Mutating a minibinder against the lectin domain of SNAI

The starting design is a 70-residue minibinder with three helices, modelled against the ricin B-type lectin domain of the ribosome-inactivating protein SNAI from elder (Sambucus nigra). Nothing here is measured: every structure and every effect on binding is a computed prediction.

Target sequence: VEVTRRISGWDGLCVDVRYGHYIDGNPVQLRPCGNECNQLWTFRTDGTIRWLGKCLTASSSVMIYDCNTVPPEATKWVVSIDGTITNPHSGLVLTAPQAAEGTALSLENNIHAARQGWTVG

Starting binder: QSKSEAELGKEYEKVAVEYFKKNGLGPFSVSDVQKLAKKYGFPRSLKDLERFFKVMEKVLKKLQAEAAAQ

Modelled complex:
């Protein structure tokens, strides 16, 4: 599905590109949901999730990068009906370590916690 | 508004050069680019902004490389 949507999760907070900076390695965080482009993610049929053309990337934490500058496996995500967003290479799921504004997202083992449940909006 | 992608690309480059001359060769944000698009009457859909962002990034890298070579 090639759609552009917000991704909301724990406590109704949204997946957000910190400060909206167009820089490789910029953190992906939780913020209150709003009208800002920082929170609009395009789900591509190639398995990537992109913000203004940069890829959501499984690195030391969850960041954005030019899709062509990182290993392709680090940019692939599976959005499952159970609400998880999984990086298949690592087997880890998108996780909010805290339900707090500004919290950088992580990849952790799936334990079916509320902090690992996401709604593509 | 009915400008071709190629025509817009040329305008984006011109505006990007002017922006970085005025503001320095630092990082730029969604807010910066949205303000520029509004000021110059460029399209502001997400896809149009992505194109503008890519040109802004390309111009920034070029200017940074030129400055480092001096």
């Amino acid at each position: 599905v090639e759609v552009t949507r917000r991704i909301s999760g724990w406590d109704g907070l949204c997946v957000d590109v910190r400060y909206g900076h167009y820089i490789d390695g910029n953190p992906v965080q939780l913020r209150p949901c709003g009208n800002e482009c920082n929170q609009l993610w395009t789900f591509r049929t190639d398995g990537t999730i992109r913000w203004l053309g940069k890829c959501l990337t499984a690195s030391s934490s969850v960041m954005i990068y030019d899709c062509n500058t990182v290993p392709p496996e680090a940019t692939k995500w599976v959005v499952s009906i159970d609400g998880t967003i999984t990086n298949p290479h690592s087997g880890l799921v998108l996780t909010a370590p805290q339900a707090a504004e500004g919290t950088a997202l992580s990849l952790e083992n799936n334990i079916h916690a509320a902090r690992q449940g996401w709604t593509v909006g | 508004q009915s400008k071709s992608e190629a025509e817009l690309g040329k305008e984006y480059e011109k505006v990007a050069v002017e922006y970085f001359k005025k503001n320095g060769l630092g990082p730029f944000s969604v807010s910066d680019v949205q303000k520029l698009a509004k000021k110059y009457g460029f399209p502001r859909s997400l896809k149009d902004l992505e194109r503008f962002f890519k040109v802004m990034e390309k111009v920034l890298k070029k200017l940074q490389a030129e400055a480092a070579a001096q």

The binder sits on a patch made mostly of target loops. Two backbone-to-backbone hydrogen bonds hold it there, one between binder loop residue F28 and target Y22, the other between V30 in helix 2 and target G20. F28 also leans on Y22, while V30 nestles against target G20, C37 and W51. Along binder helix 3, L46 touches target L52, E50 lies over L52 and G53, and F53 spans Y22 and L52. Binder E57 rests against target Y22 and forms a salt bridge with target K54, although the like charge of target D24 is close by.

Each candidate is made from, and compared with, the best design so far, which I call the baseline.

1. For the binder carrying G9E, predicted association with the target is on par with the baseline. Position 9 is in helix 1, and neither glycine nor glutamate makes a lasting target contact there. Glutamate generally suits a helix better, but no clear benefit shows up, so G9 stays.

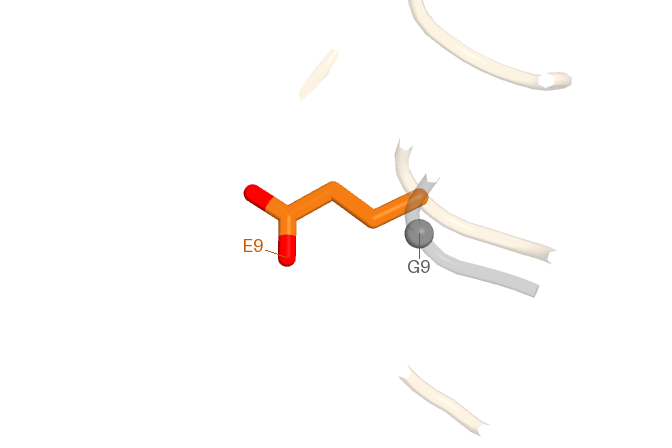
Binder mutation G9E, with the old side chain in gray and the new in orange; target residues, blue in these close-ups, are too distant to appear here. The close-ups each come from a single predicted structure, whose polar contacts are dashed; only those that persist from model to model count as bonds in the text.

2. Here is the prediction for E57V: binding is sharply down. The glutamate in helix 3 touches target Y22 and pairs with target K54, whereas the valine variant cannot be placed reliably on the target. Valine removes the charge near target D24, but it is short and cannot form the salt bridge, which probably matters more. E57 stays.

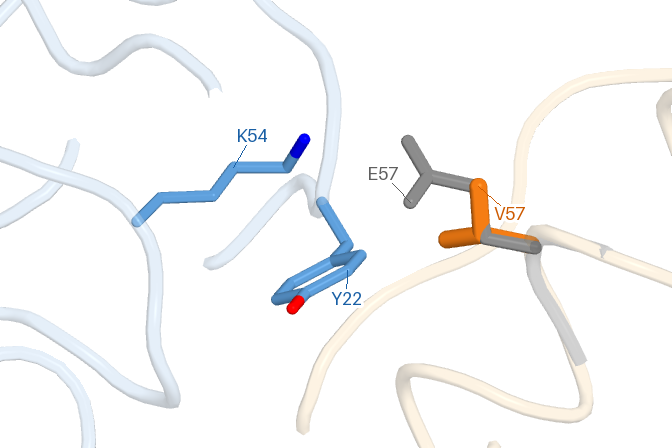
E57V laid onto the earlier design's pose, with target Y22 and K54.

3. Modelling F28W with L49F suggests much poorer binding to the target. In the baseline, loop residue F28 lies against target Y22 and hydrogen bonds to its backbone, while L49 in helix 3 only grazes target C37. With both enlarged, no convincing complex emerges. Crowding is a plausible cause, but the blame cannot be assigned to either mutation, and both are dropped.

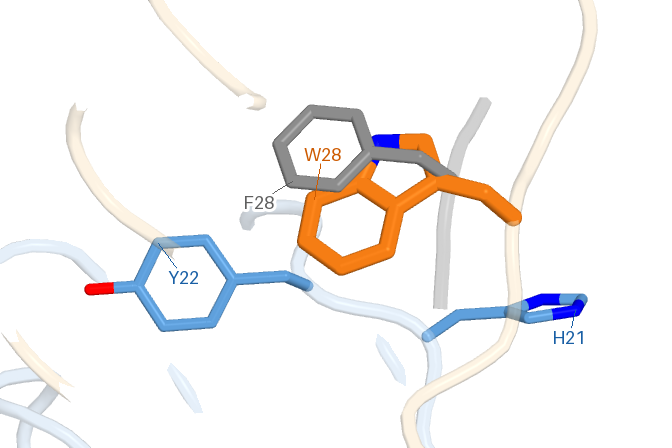
F28W beside target H21 and Y22.

4. The E50M variant is predicted to bind the target far less avidly than the baseline. E50 in helix 3 covers target L52 and G53, and with methionine the binder's placement becomes uncertain. A greasy side chain looks like a reasonable partner for leucine, and the glutamate has no salt bridge to lose, so the contacts do not explain this result. E50 is retained.

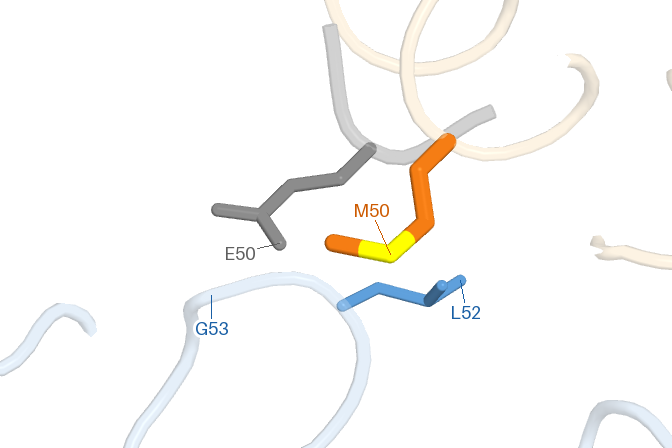
E50M with target L52 and G53.

5. F28I together with V55A is expected to improve binding. Isoleucine in the binder loop keeps both the backbone hydrogen bond and the contact with target Y22, so neither seems to need an aromatic ring. Position 55 in helix 3 has no persistent target contact before or after. The contacts give no clear reason for the gain, and neither mutation can take the credit alone. Both go into the new baseline.

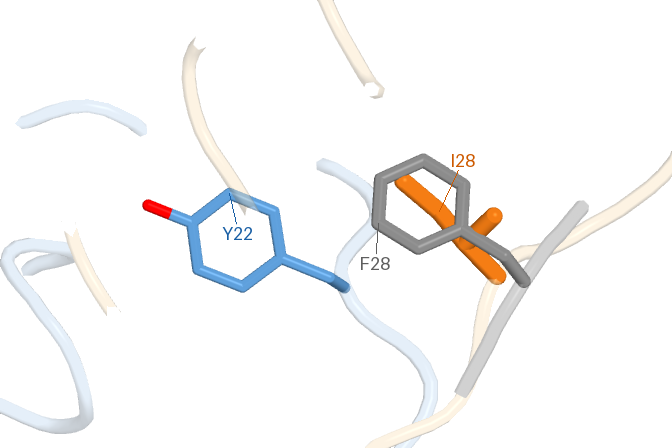
F28I next to target Y22.

6. Following P27Q and V30L, the target is predicted to be bound far worse than by the baseline. Glutamine in the loop keeps proline's contact with target H21 and adds a hydrogen bond to it. Leucine in helix 2 retains the backbone bond to target G20 and still touches C37 and W51, but no longer nestles against G20. Binder L46 also gains a contact with target C37. The larger residues may shift the fit unfavorably despite the extra hydrogen bond, and neither is kept.

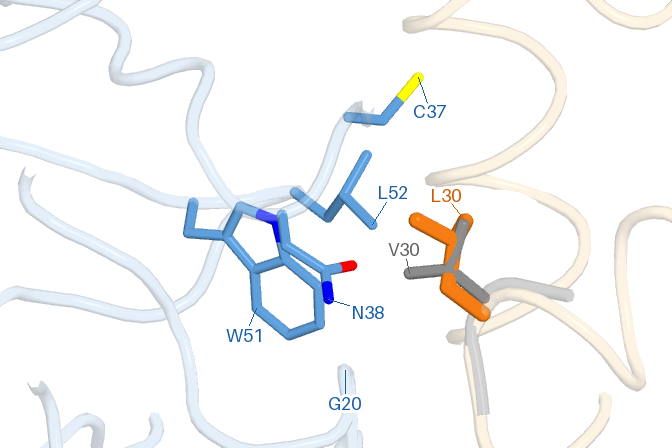
V30L among target G20, C37, N38, W51 and L52.

7. For the binder carrying Y19F and E57D, computed association is strongly disfavored relative to the baseline. Binder position 19, in helix 1, has no regular target contact with either ring. Aspartate at 57 still touches target Y22, but loses the salt bridge to target K54 along with the close approach to target D24. Being one carbon shorter than glutamate, it probably lacks the reach, although Y19F could also contribute through the binder's fold. Both are discarded.

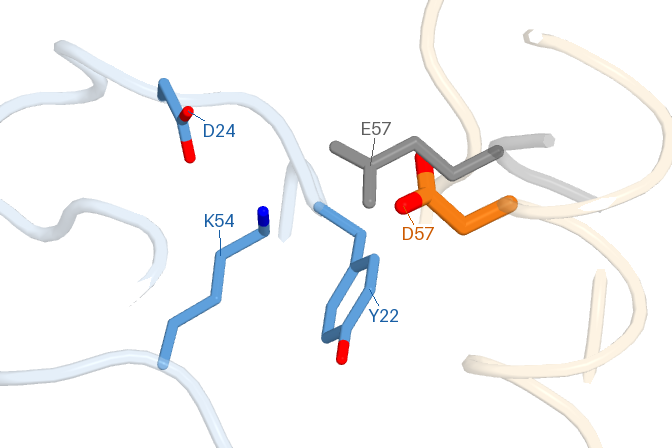
E57D with target Y22, D24 and K54.

8. The call for L46Q is that predicted binding is well down. In the current baseline, this helix 3 leucine sits against target L40 and L52, while the glutamine variant finds no dependable binding arrangement. A polar amide is presumably a poor replacement beside two leucine side chains, which offer it no hydrogen bonds. L46 stays.

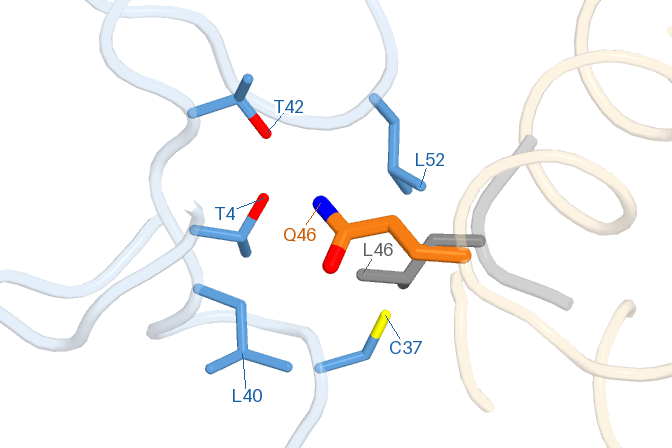
L46Q with target T4, C37, L40, T42 and L52.

9. Modelling E50D suggests far poorer binding. Glutamate lies across target L52 and G53, but with aspartate the complex is too uncertain to read contacts from. Charge alone is apparently not enough, and the methionine result argues that length alone is not either. My inference is that the position favors glutamate's combination of the two, and the baseline keeps it.

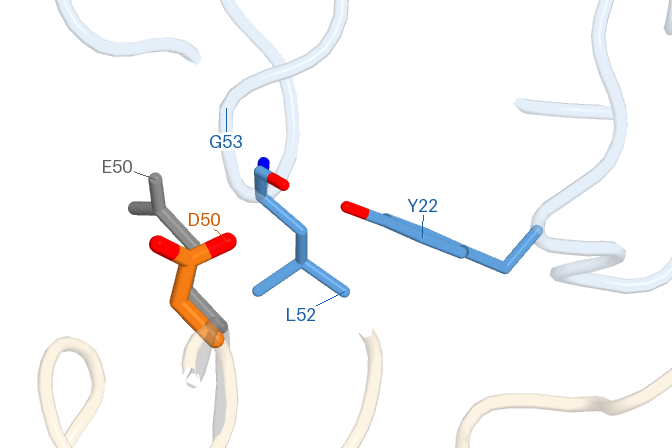
E50D near target Y22, L52 and G53.

10. The F53A variant is predicted to bind much more avidly than the baseline. Phenylalanine in helix 3 touches target Y22 and L52, while alanine reaches only Y22. Around it, binder V30 gains target L52 and binder K54 gains target Y22. V30 also stops resting against target G20, though their backbone hydrogen bond survives. The bulky ring may have been propping the surfaces apart, so that trimming it lets its neighbors settle in. F53A joins F28I and V55A in the baseline.

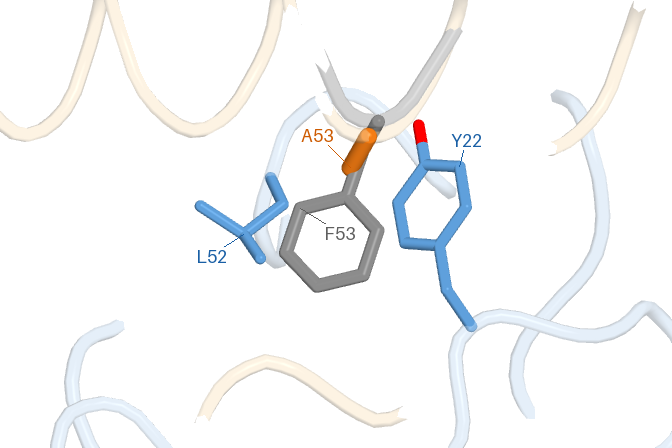
F53A with target Y22 and L52.

11. L46I combined with E50L is expected to weaken binding greatly. Of these helix 3 residues, isoleucine at 46 keeps target L40 but loses L52, and leucine at 50 touches target L52 and G53 just as glutamate does. Isoleucine branches closer to the backbone and may fit the leucine pair less well, and replacing E50 has already proved costly twice. Either mutation could be responsible, and neither is carried forward.

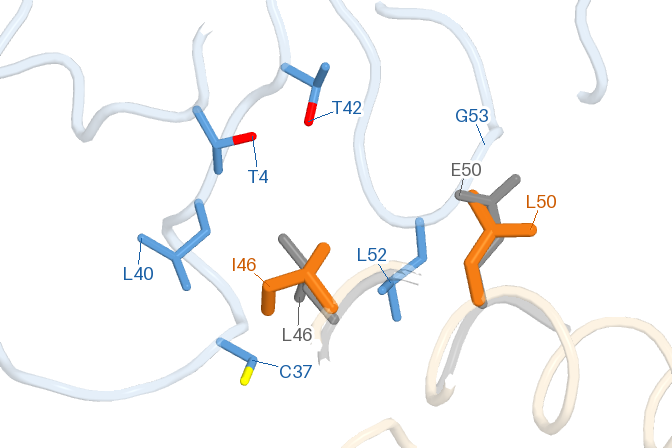
L46I and E50L with target T4, C37, L40, T42, L52 and G53.

12. After E5L, the target is predicted to be bound about as well as by the baseline. This helix 1 position has no sustained target contact as glutamate or as leucine, so the added hydrophobic surface seems to have nothing on the target to bury against. E5 stays.

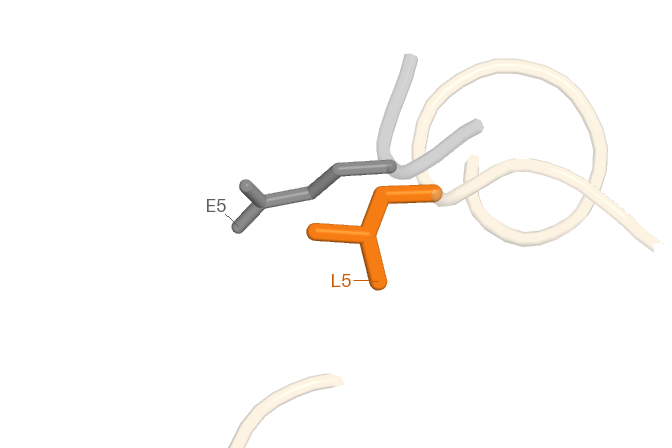
E5L, with no target residue near enough to be drawn.

13. With K10A, the binder's computed association is level with the baseline. Neither lysine nor alanine engages the target steadily from this spot in helix 1, which fits the neutral results at binder positions 5 and 9. The mutation is not adopted.

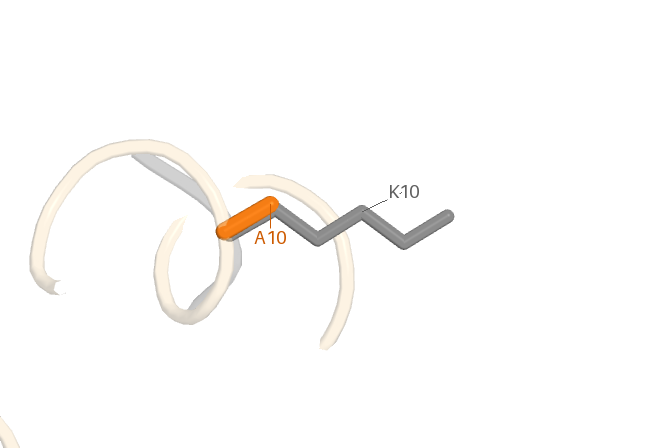
K10A, with no target residue within drawing range.

14. The prediction for P27I is that binding falls steeply. Isoleucine touches target H21 from the binder loop, as proline does, but contacts move elsewhere. Binder V30 regains its snug contact with target G20 and binder Q34 picks up target C37, while binder L46 loses target L40 and binder K54 loses target Y22. This looks like a bulkier loop residue tipping the binder toward helix 2 at the expense of helix 3. P27 stays.

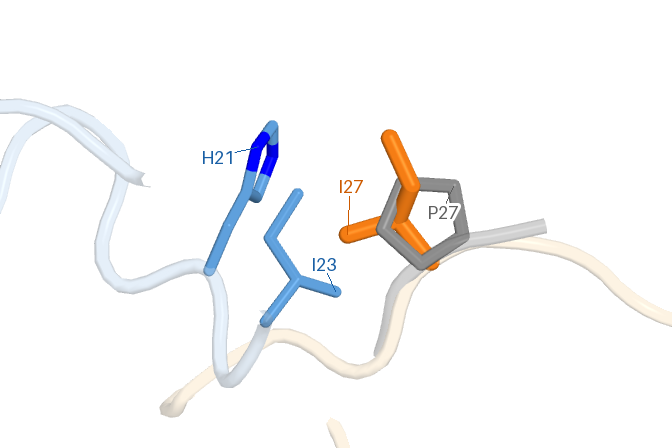
P27I beside target H21 and I23.

15. Modelling P27A suggests essentially unchanged binding. Alanine only brushes target H21, where proline rests against it. It seems that neither that contact nor proline's rigid ring is essential, and that being compact matters more in this part of the loop. With no clear gain, the baseline keeps proline.

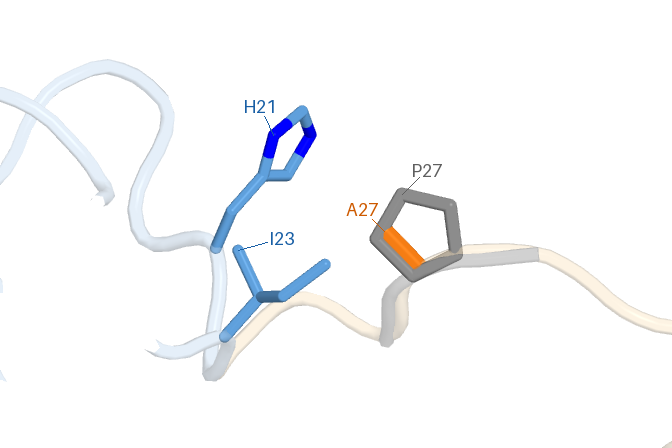
P27A beside target H21 and I23.

16. The variant with A53L and K54P is expected to bind less avidly than the baseline. Leucine at 53 keeps target Y22 and reaches L52, as phenylalanine did, while proline at binder position 54 only skims the Y22 that lysine touched. Binder P27 gains target I23, but binder L46 loses target L52. Renewed bulk at 53 may displace L46, and proline, which lacks a backbone NH, may distort helix 3. The two effects cannot be separated, and both mutations are dropped.

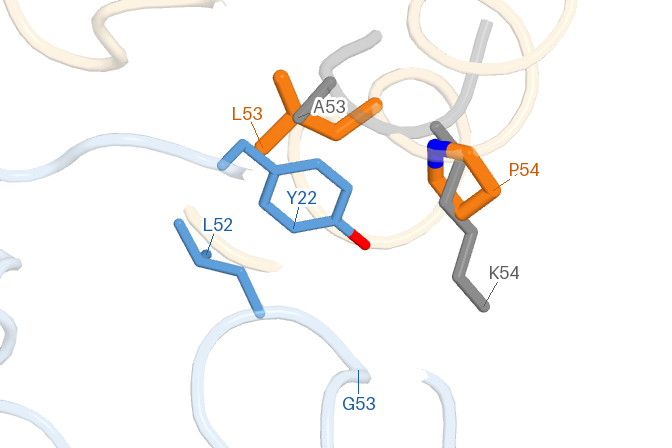
A53L and K54P with target Y22, L52 and G53.

The best design overall is candidate 10, which carries F28I, F53A and V55A. It is predicted to bind far better than the starting design, and its interface is modelled with confidence.

Final binder: QSKSEAELGKEYEKVAVEYFKKNGLGPISVSDVQKLAKKYGFPRSLKDLERFAKAMEKVLKKLQAEAAAQ

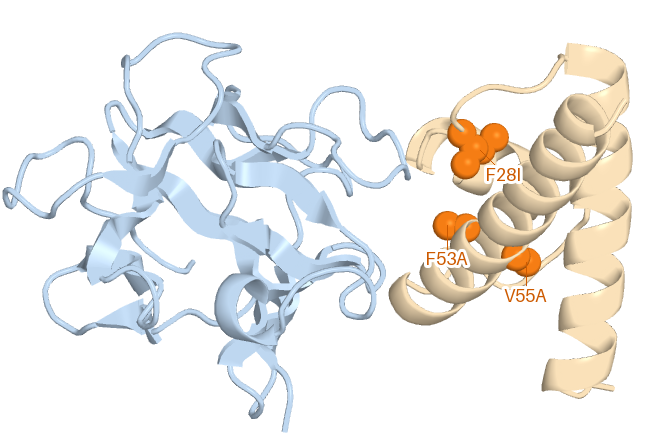
The whole final complex, with the target in pale blue, the binder in pale orange and the side chains that differ from the start as orange spheres.

So what does this target want from a binder? The predictions favor backbone hydrogen bonds from binder positions 28 and 30 to target Y22 and G20, with modest side chains around them: proline or alanine at 27, isoleucine at 28, and valine at 30 against target C37, W51 and L52. The preferences at 28 and 30 are less certain, since those positions change only alongside others.

On helix 3, they favor leucine at 46 against target L40 and L52, glutamate at 50 over L52 and G53, and a small residue such as alanine at 53. Binder K54 then rests on target Y22, and glutamate at 57 supplies the salt bridge to target K54. Like charges remain close, binder E57 to target D24 and binder K47 to target R44, but nothing here shows that relieving them helps.

The models argue against bulk at binder positions 27 and 53, a polar residue at 46, replacing either interface glutamate even with aspartate, and probably proline within helix 3. The single mutations in helix 1, away from the interface, make little difference to predicted binding.